The starting design was a helical minibinder of 73 residues, set against a UBA/TS-N domain protein from Strongyloidea. Nothing was tested at the bench: every structure and every change in binding was a computed prediction.

Target sequence: MAIAFGGAMPSGSGRSGTSTTSRPASLVPTPPPAAAAPEPNADHILQLRYRFASQLVQLNEFGFTDEAANLTVLESCDGNVEVALDLLIAMREGI

Starting binder sequence: SSSDDIDEQLIKILIEKIKKLLKEKKETKDAGEREKIIRKIREYLPMFKRLVVRNGNKEGAELYREFEKAANS

Co-folded model of the target and the binder:
């Protein structure tokens, strides 16, 4: 259906549940989740928090509460809390 | 940025820790203590590799190869 110049405003986002979706299957399958070039900042940090949630708790219990440093170290050591603690302690001491 | 500073600090710390462990490995005669030292080195090596590659640190990448050889010898 071509929308004529300035004609009706297709205000409906489509007819929820009508056969209007029959063919075009508005499945532009989720405009691809930008997997090719995700914004590395926010989504990456959320993924790291989820991935290392228990390790973050452990580091906090030892007094390391700088989340950015914790996540950077944990990502680099693949979640090995013992290694992360060793390194965070060394960073605190400036060695 | 804070992340780049952290990476650089981690690389320096890891170089010193791995060098110290490799020295201790060579000086340690007890097989059980040597195995603990080797195990610790092997905990650090993957992280060190990841950091030097991520940061394009060519000198660190060469050190990684030397460290890996020394840990396996």
């Amino acid at each position: 259906m071509a929308i004529a110049f300035g004609g009706a405003m297709p205000s409906g986002s489509g007819r929820s549940g009508t056969s209007t979706t029959s063919r075009p299957a508005s499945l532009v399958p989720t405009p691809p989740p930008a997997a090719a070039a995700p914004e590395p900042n926010a989504d990456h940090i959320l993924q790291l928090r989820y991935r290392f949630a228990s390790q973050l708790v452990q580091l906090n219990e030892f007094g390391f509460t700088d989340e950015a440093a914790n996540l950077t170290v944990l990502e680099s050591c693949d979640g090995n809390v013992e290694v992360a603690l060793d390194l965070l302690i060394a960073m605190r001491e400036g060695i | 940025s804070s992340s780049d500073d952290i990476d650089e600090q981690l690389i320096k710390i890891l170089i010193e820790k791995i060098k110290k462990l490799l020295k201790e490995k060579k000086e340690t005669k007890d097989a059980g203590e040597r195995e603990k030292i080797i195990r610790k080195i092997r905990e650090y090596l993957p992280m060190f590799k990841r950091l030097v590659v991520r940061n394009g640190n060519k000198e660190g990448a060469e050190l990684y190869r030397e460290f890996e050889k020394a840990a396996n010898s």

The binder's first two helices lay on a largely helical site near the target's C-terminus. On helix 1, I6, L10, I13, L14 and K17 covered a mostly nonpolar patch formed by target A69, T72, V73, L87, A90 and M91. On helix 2, K40, E43 and Y44 faced target E82, V83 and D86, while M47, R50, L51 and R54 gathered around target S76. Each round altered the parent sequence, meaning the best design up to that point.

## Round 1: K17F and E43Q

Against the target, the K17F/E43Q form was predicted to perform better than the starting design. On helix 1, K17 had rested on target L87, whereas phenylalanine spread across D86, L87 and A90. On helix 2, E43 had placed a negative charge beside target E82; neutral glutamine hydrogen-bonded to that residue and also touched target V83. Broader packing, relief of repulsion or both may have helped. The pair entered the parent sequence.

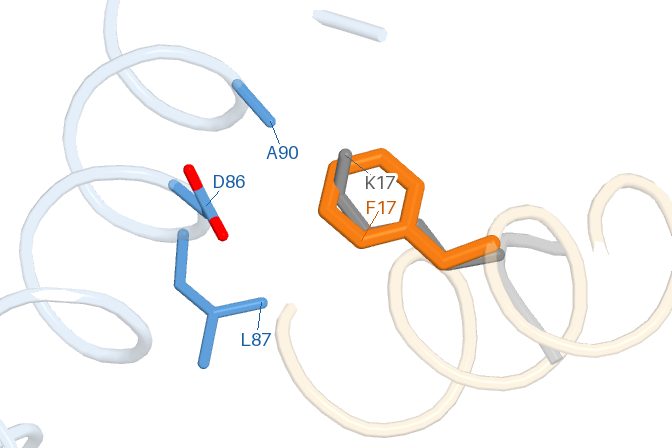
K17F beside target D86, L87 and A90, with the old side chain gray, the new one orange and target residues blue. These views use one predicted model apiece and draw its polar contacts as dashes; the discussion ignores those that don't recur across predictions.

## Round 2: L14M and F17Y

On this prediction, L14M with F17Y would make binding far weaker. Both original helix 1 residues had leaned on target L87, but the variant could not be placed reliably, leaving no new contacts to interpret. A more flexible chain or an added hydroxyl may have suited this patch poorly. Neither was kept.

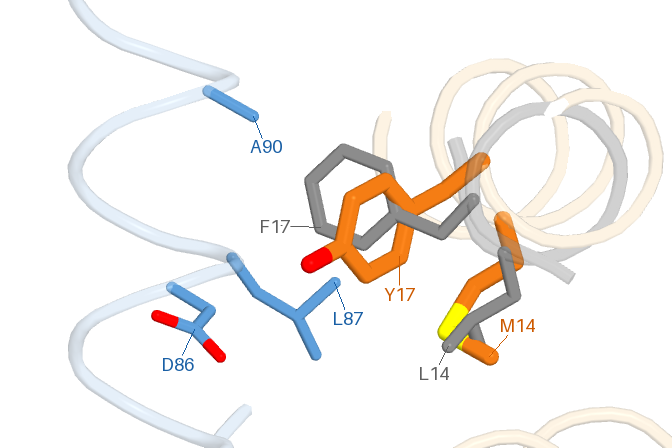
L14M and F17Y with target D86, L87 and A90.

## Round 3: E16R

With E16R, the modelled binder gripped the target about as well as the parent sequence. Glutamate on helix 1 had only grazed target I95, and arginine settled against it. Fuller contact with the target's last residue apparently added little, and E16 stayed.

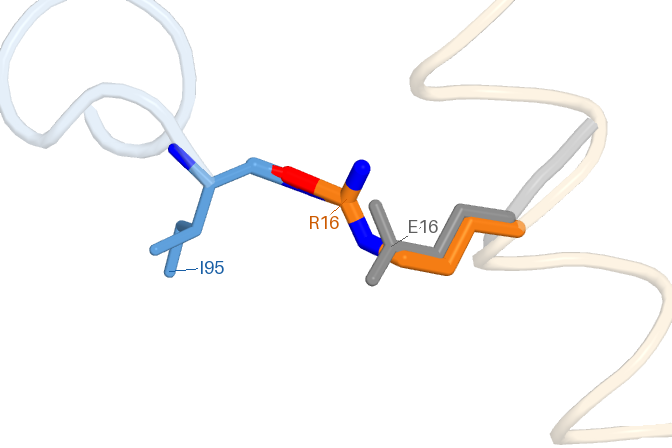
E16R next to target I95.

## Round 4: Q43T and Y44I

Q43T and Y44I yielded a binder expected to hold the target far less firmly than the parent sequence. Q43 and Y44 had hydrogen-bonded from helix 2 to target E82 and D86, respectively, and both touched target V83. No dependable bound arrangement emerged. Shorter, beta-branched side chains might have fallen short of those acids or strained the helix, and the pair was dropped.

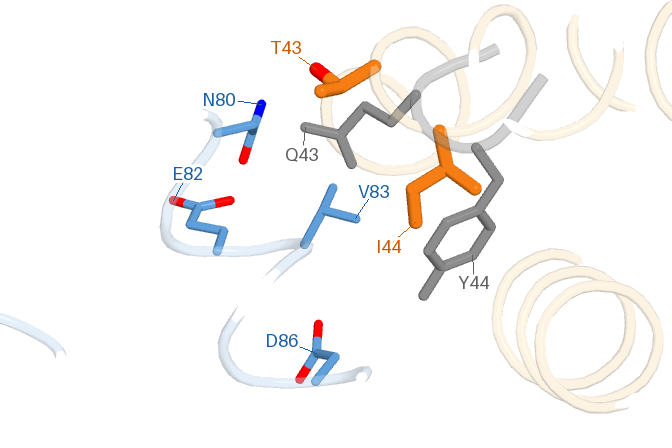
Q43T and Y44I with target N80, E82, V83 and D86.

## Round 5: K40Y and Y44K

The binder was modified through K40Y and Y44K, and its predicted affinity fell sharply. K40 had formed salt bridges with target E82 and D86, while the Y44 ring lay on target V83. The variant's position was uncertain, but the result suggested that charge and ring could not simply trade places along helix 2. The parent sequence stood.

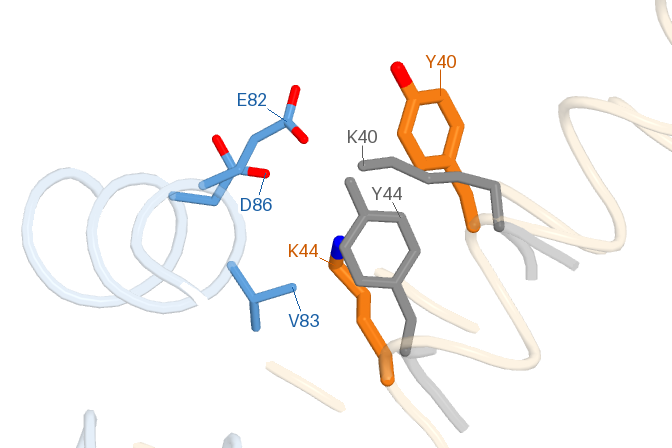
K40Y and Y44K with target E82, V83 and D86.

## Round 6: D7E

The D7E form performed better than the parent sequence in the computed complex. Aspartate on helix 1 had scarcely reached target T72; glutamate, longer by a methylene, lay against it. Since the charge was unchanged, reach was the likely benefit, although binder R54 lost its hydrogen bond to target S76. D7E was carried forward.

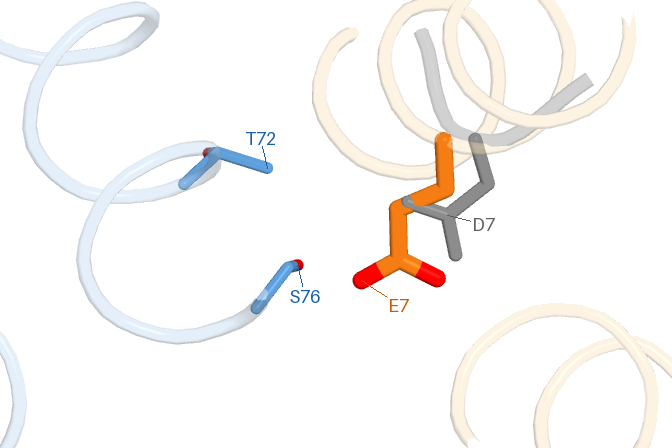
D7E near target T72 and S76.

## Round 7: Y44R

Y44R was predicted to make binding weaker. Arginine preserved the packing on target V83 and replaced tyrosine's hydrogen bond to target D86 with a salt bridge. However, binder K40 lost its bridges to target E82 and D86, and binder Q43 left target V83. The new charge seemed to compete with an existing one for the same acidic patch. Y44 was retained.

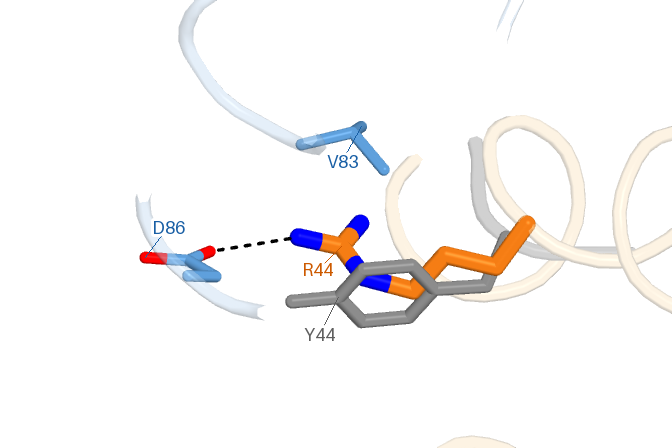
Y44R with target V83 and D86.

## Round 8: R50K and L51F

With R50K and L51F on helix 2, the binder's computed grip worsened. R50 had hydrogen-bonded to the backbone of target S76; lysine instead reached the backbone of target E75 and paired with target D78. Phenylalanine, like leucine, sat on target S76, while binder L14 lost contact with target L87. Either substitution might have shifted the binder's seating, and both were discarded.

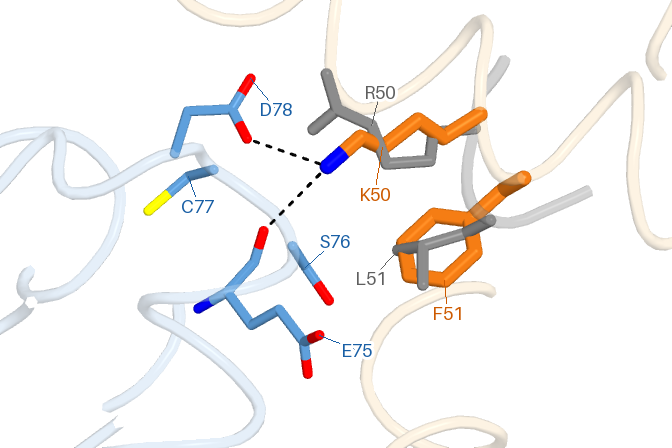
R50K and L51F with target E75, S76, C77 and D78.

## Round 9: M47V

M47V yielded a binder predicted to grip more firmly than the parent sequence. Methionine on helix 2 had touched target S76, C77 and L87. Valine gave up L87 but kept the others, and binder R50 gained a hydrogen bond to the backbone of target E75. The compact side chain may have let the helix settle more comfortably. M47V joined the parent sequence.

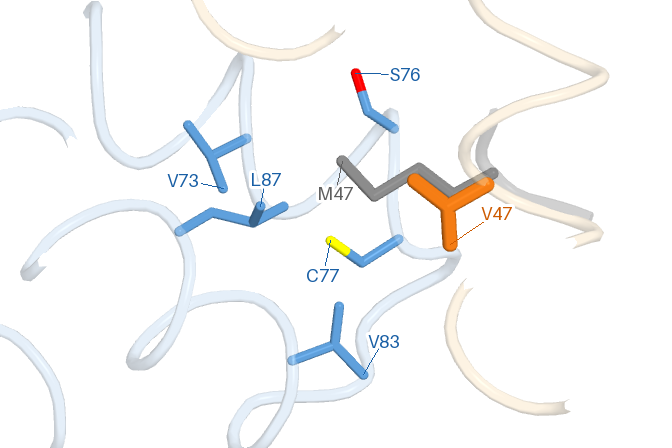
M47V among target V73, S76, C77, V83 and L87.

## Round 10: S3A and E68A

After the substitutions S3A and E68A, the binder's modelled affinity held roughly steady. Position 3 on helix 1 merely brushed target T72 in either form, and position 68 on helix 3 made no lasting contact. Both appeared peripheral, and neither change was adopted.

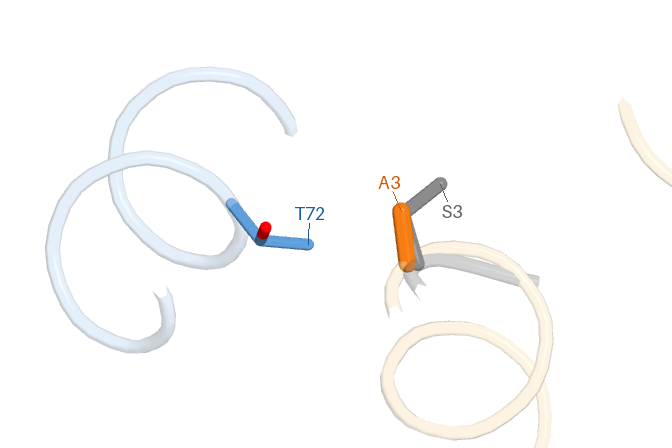
S3A near target T72, with the previous binder superimposed on the new pose.

## Round 11: K40I and V47T

Against the target, the K40I/V47T form was expected to perform worse than the parent sequence. Isoleucine lost lysine's salt bridges to target E82 and D86, whereas threonine retained valine's contacts with target S76 and C77. Binder F17 also came away from its patch, although R50 gained a bridge to target E75. The missing charge was a plausible cause, but threonine's polarity could also have mattered. The pair was set aside.

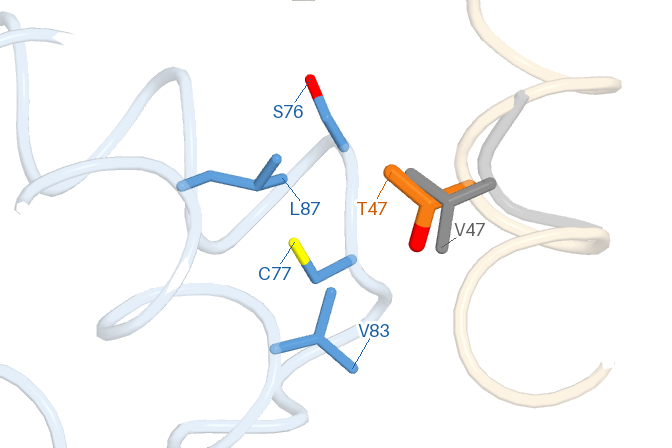
V47T with target S76, C77, V83 and L87.

## Round 12: L10M and K69A

On this prediction, L10M with K69A would leave binding much the same. On helix 1, methionine kept leucine's contacts with target V73 and L87 but exchanged M91 for S76, and neighbouring contacts showed both gains and losses. Binder position 69, on helix 3, had no stable partner before or after. A long nonpolar replacement seemed tolerable at position 10, but the parent sequence remained.

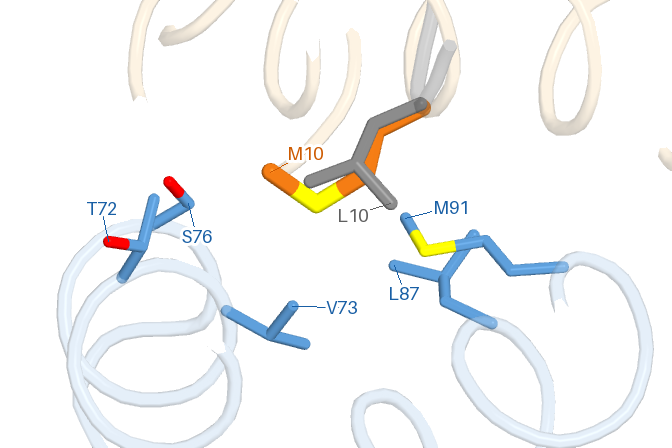
L10M among target T72, V73, S76, L87 and M91.

## Round 13: I13L and L14P

I13L and L14P gave a binder with a far looser predicted grip. L13 kept isoleucine's contacts with target A90 and M91 and added I95, but P14 lost leucine's hold on target L87. Despite some new packing elsewhere, binder L10 also left target L87, and K40 lost its bridge to target E82. Proline lacks a backbone NH and may have distorted helix 1, though it was not tried alone. Both were rejected.

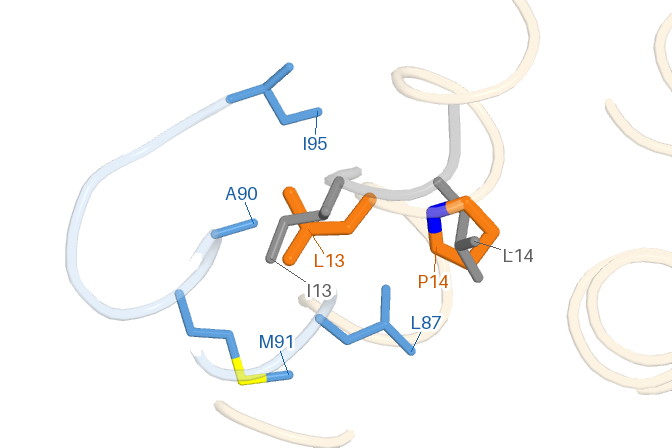
I13L and L14P with target L87, A90, M91 and I95.

## Round 14: Y64F

The binder was altered through Y64F, and its computed affinity barely moved. Neither ring on helix 3 made sustained contact with the target, which probably explained why removing the hydroxyl mattered little. Y64 stayed.

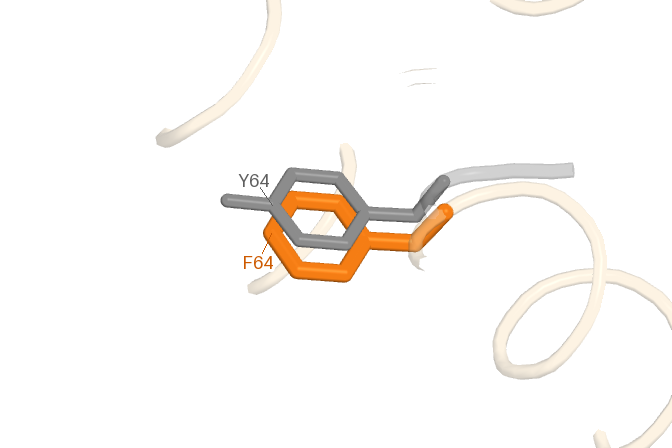
Y64F, with no target residue near enough to draw.

## Round 15: K40N

The K40N form was predicted to perform far worse than the parent sequence. Short, neutral asparagine found no steady partner where lysine had bridged target E82 and D86. Binder Q43 also lost target E82 and V83, and F17 lost target D86. This lone substitution suggested that lysine anchored the surrounding contacts, and K40 was kept.

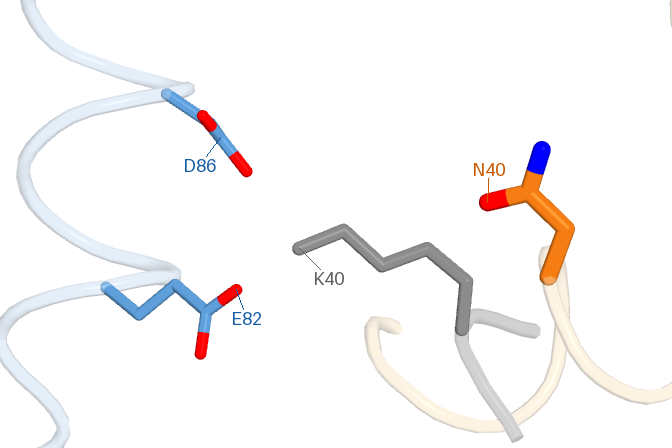
K40N with target E82 and D86.

## Round 16: L10V

According to the model, L10V would make binding much weaker. Leucine had spanned target V73, L87 and M91, but valine reached only L87. Binder I13 picked up packing, yet F17 lost target L87 and K40 lost its bridge to target E82. Given the tolerance for methionine, valine was probably too short. It was not carried forward.

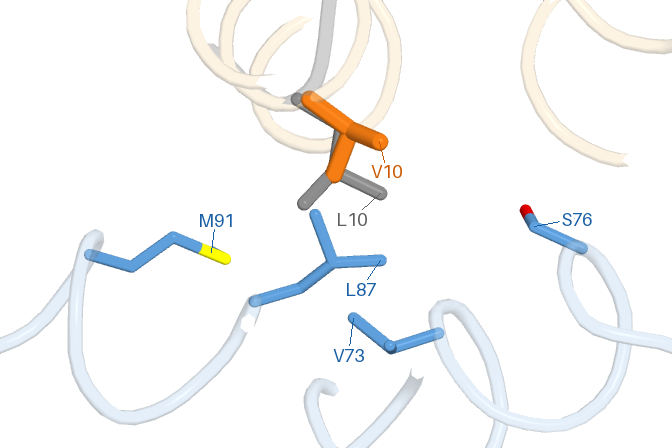
L10V among target V73, S76, L87 and M91.

## The final design

The best design was the parent sequence established in round 9. It carried D7E, K17F, E43Q and M47V, had a confidently modelled interface, and was predicted to bind far better than the start.

Final binder sequence: SSSDDIEEQLIKILIEFIKKLLKEKKETKDAGEREKIIRKIRQYLPVFKRLVVRNGNKEGAELYREFEKAANS

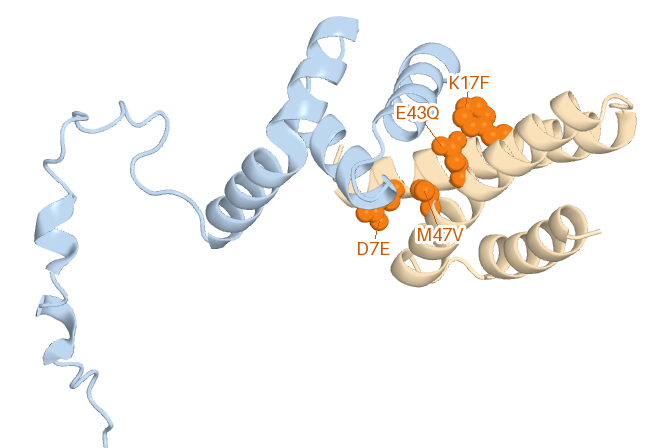
The final complex, with the target pale blue, the binder pale orange and side chains differing from the start as orange spheres.

## What the predictions favored

On helix 1, the predictions favored a nonpolar face of I6, L10, I13, L14 and F17 over the patch around target L87, A90 and M91. Position 10 appeared to need the reach of leucine or methionine, and glutamate at position 7 suited target T72 better than aspartate.

On helix 2, they favored a long, positive K40 against target E82 and D86, supported by neutral, hydrogen-bonding Q43 and Y44. Farther along, they favored compact V47 against target S76 and C77, with L51 on target S76, R50 bonding to the nearby target backbone and R54 paired with target E75.

The substitutions tried on helix 3 offered no clear gain. The predictions argued against removing the charge at binder position 40, adding a positive charge at 44 or shortening 10, and, less directly, against an acid at 43 or a proline within helix 1.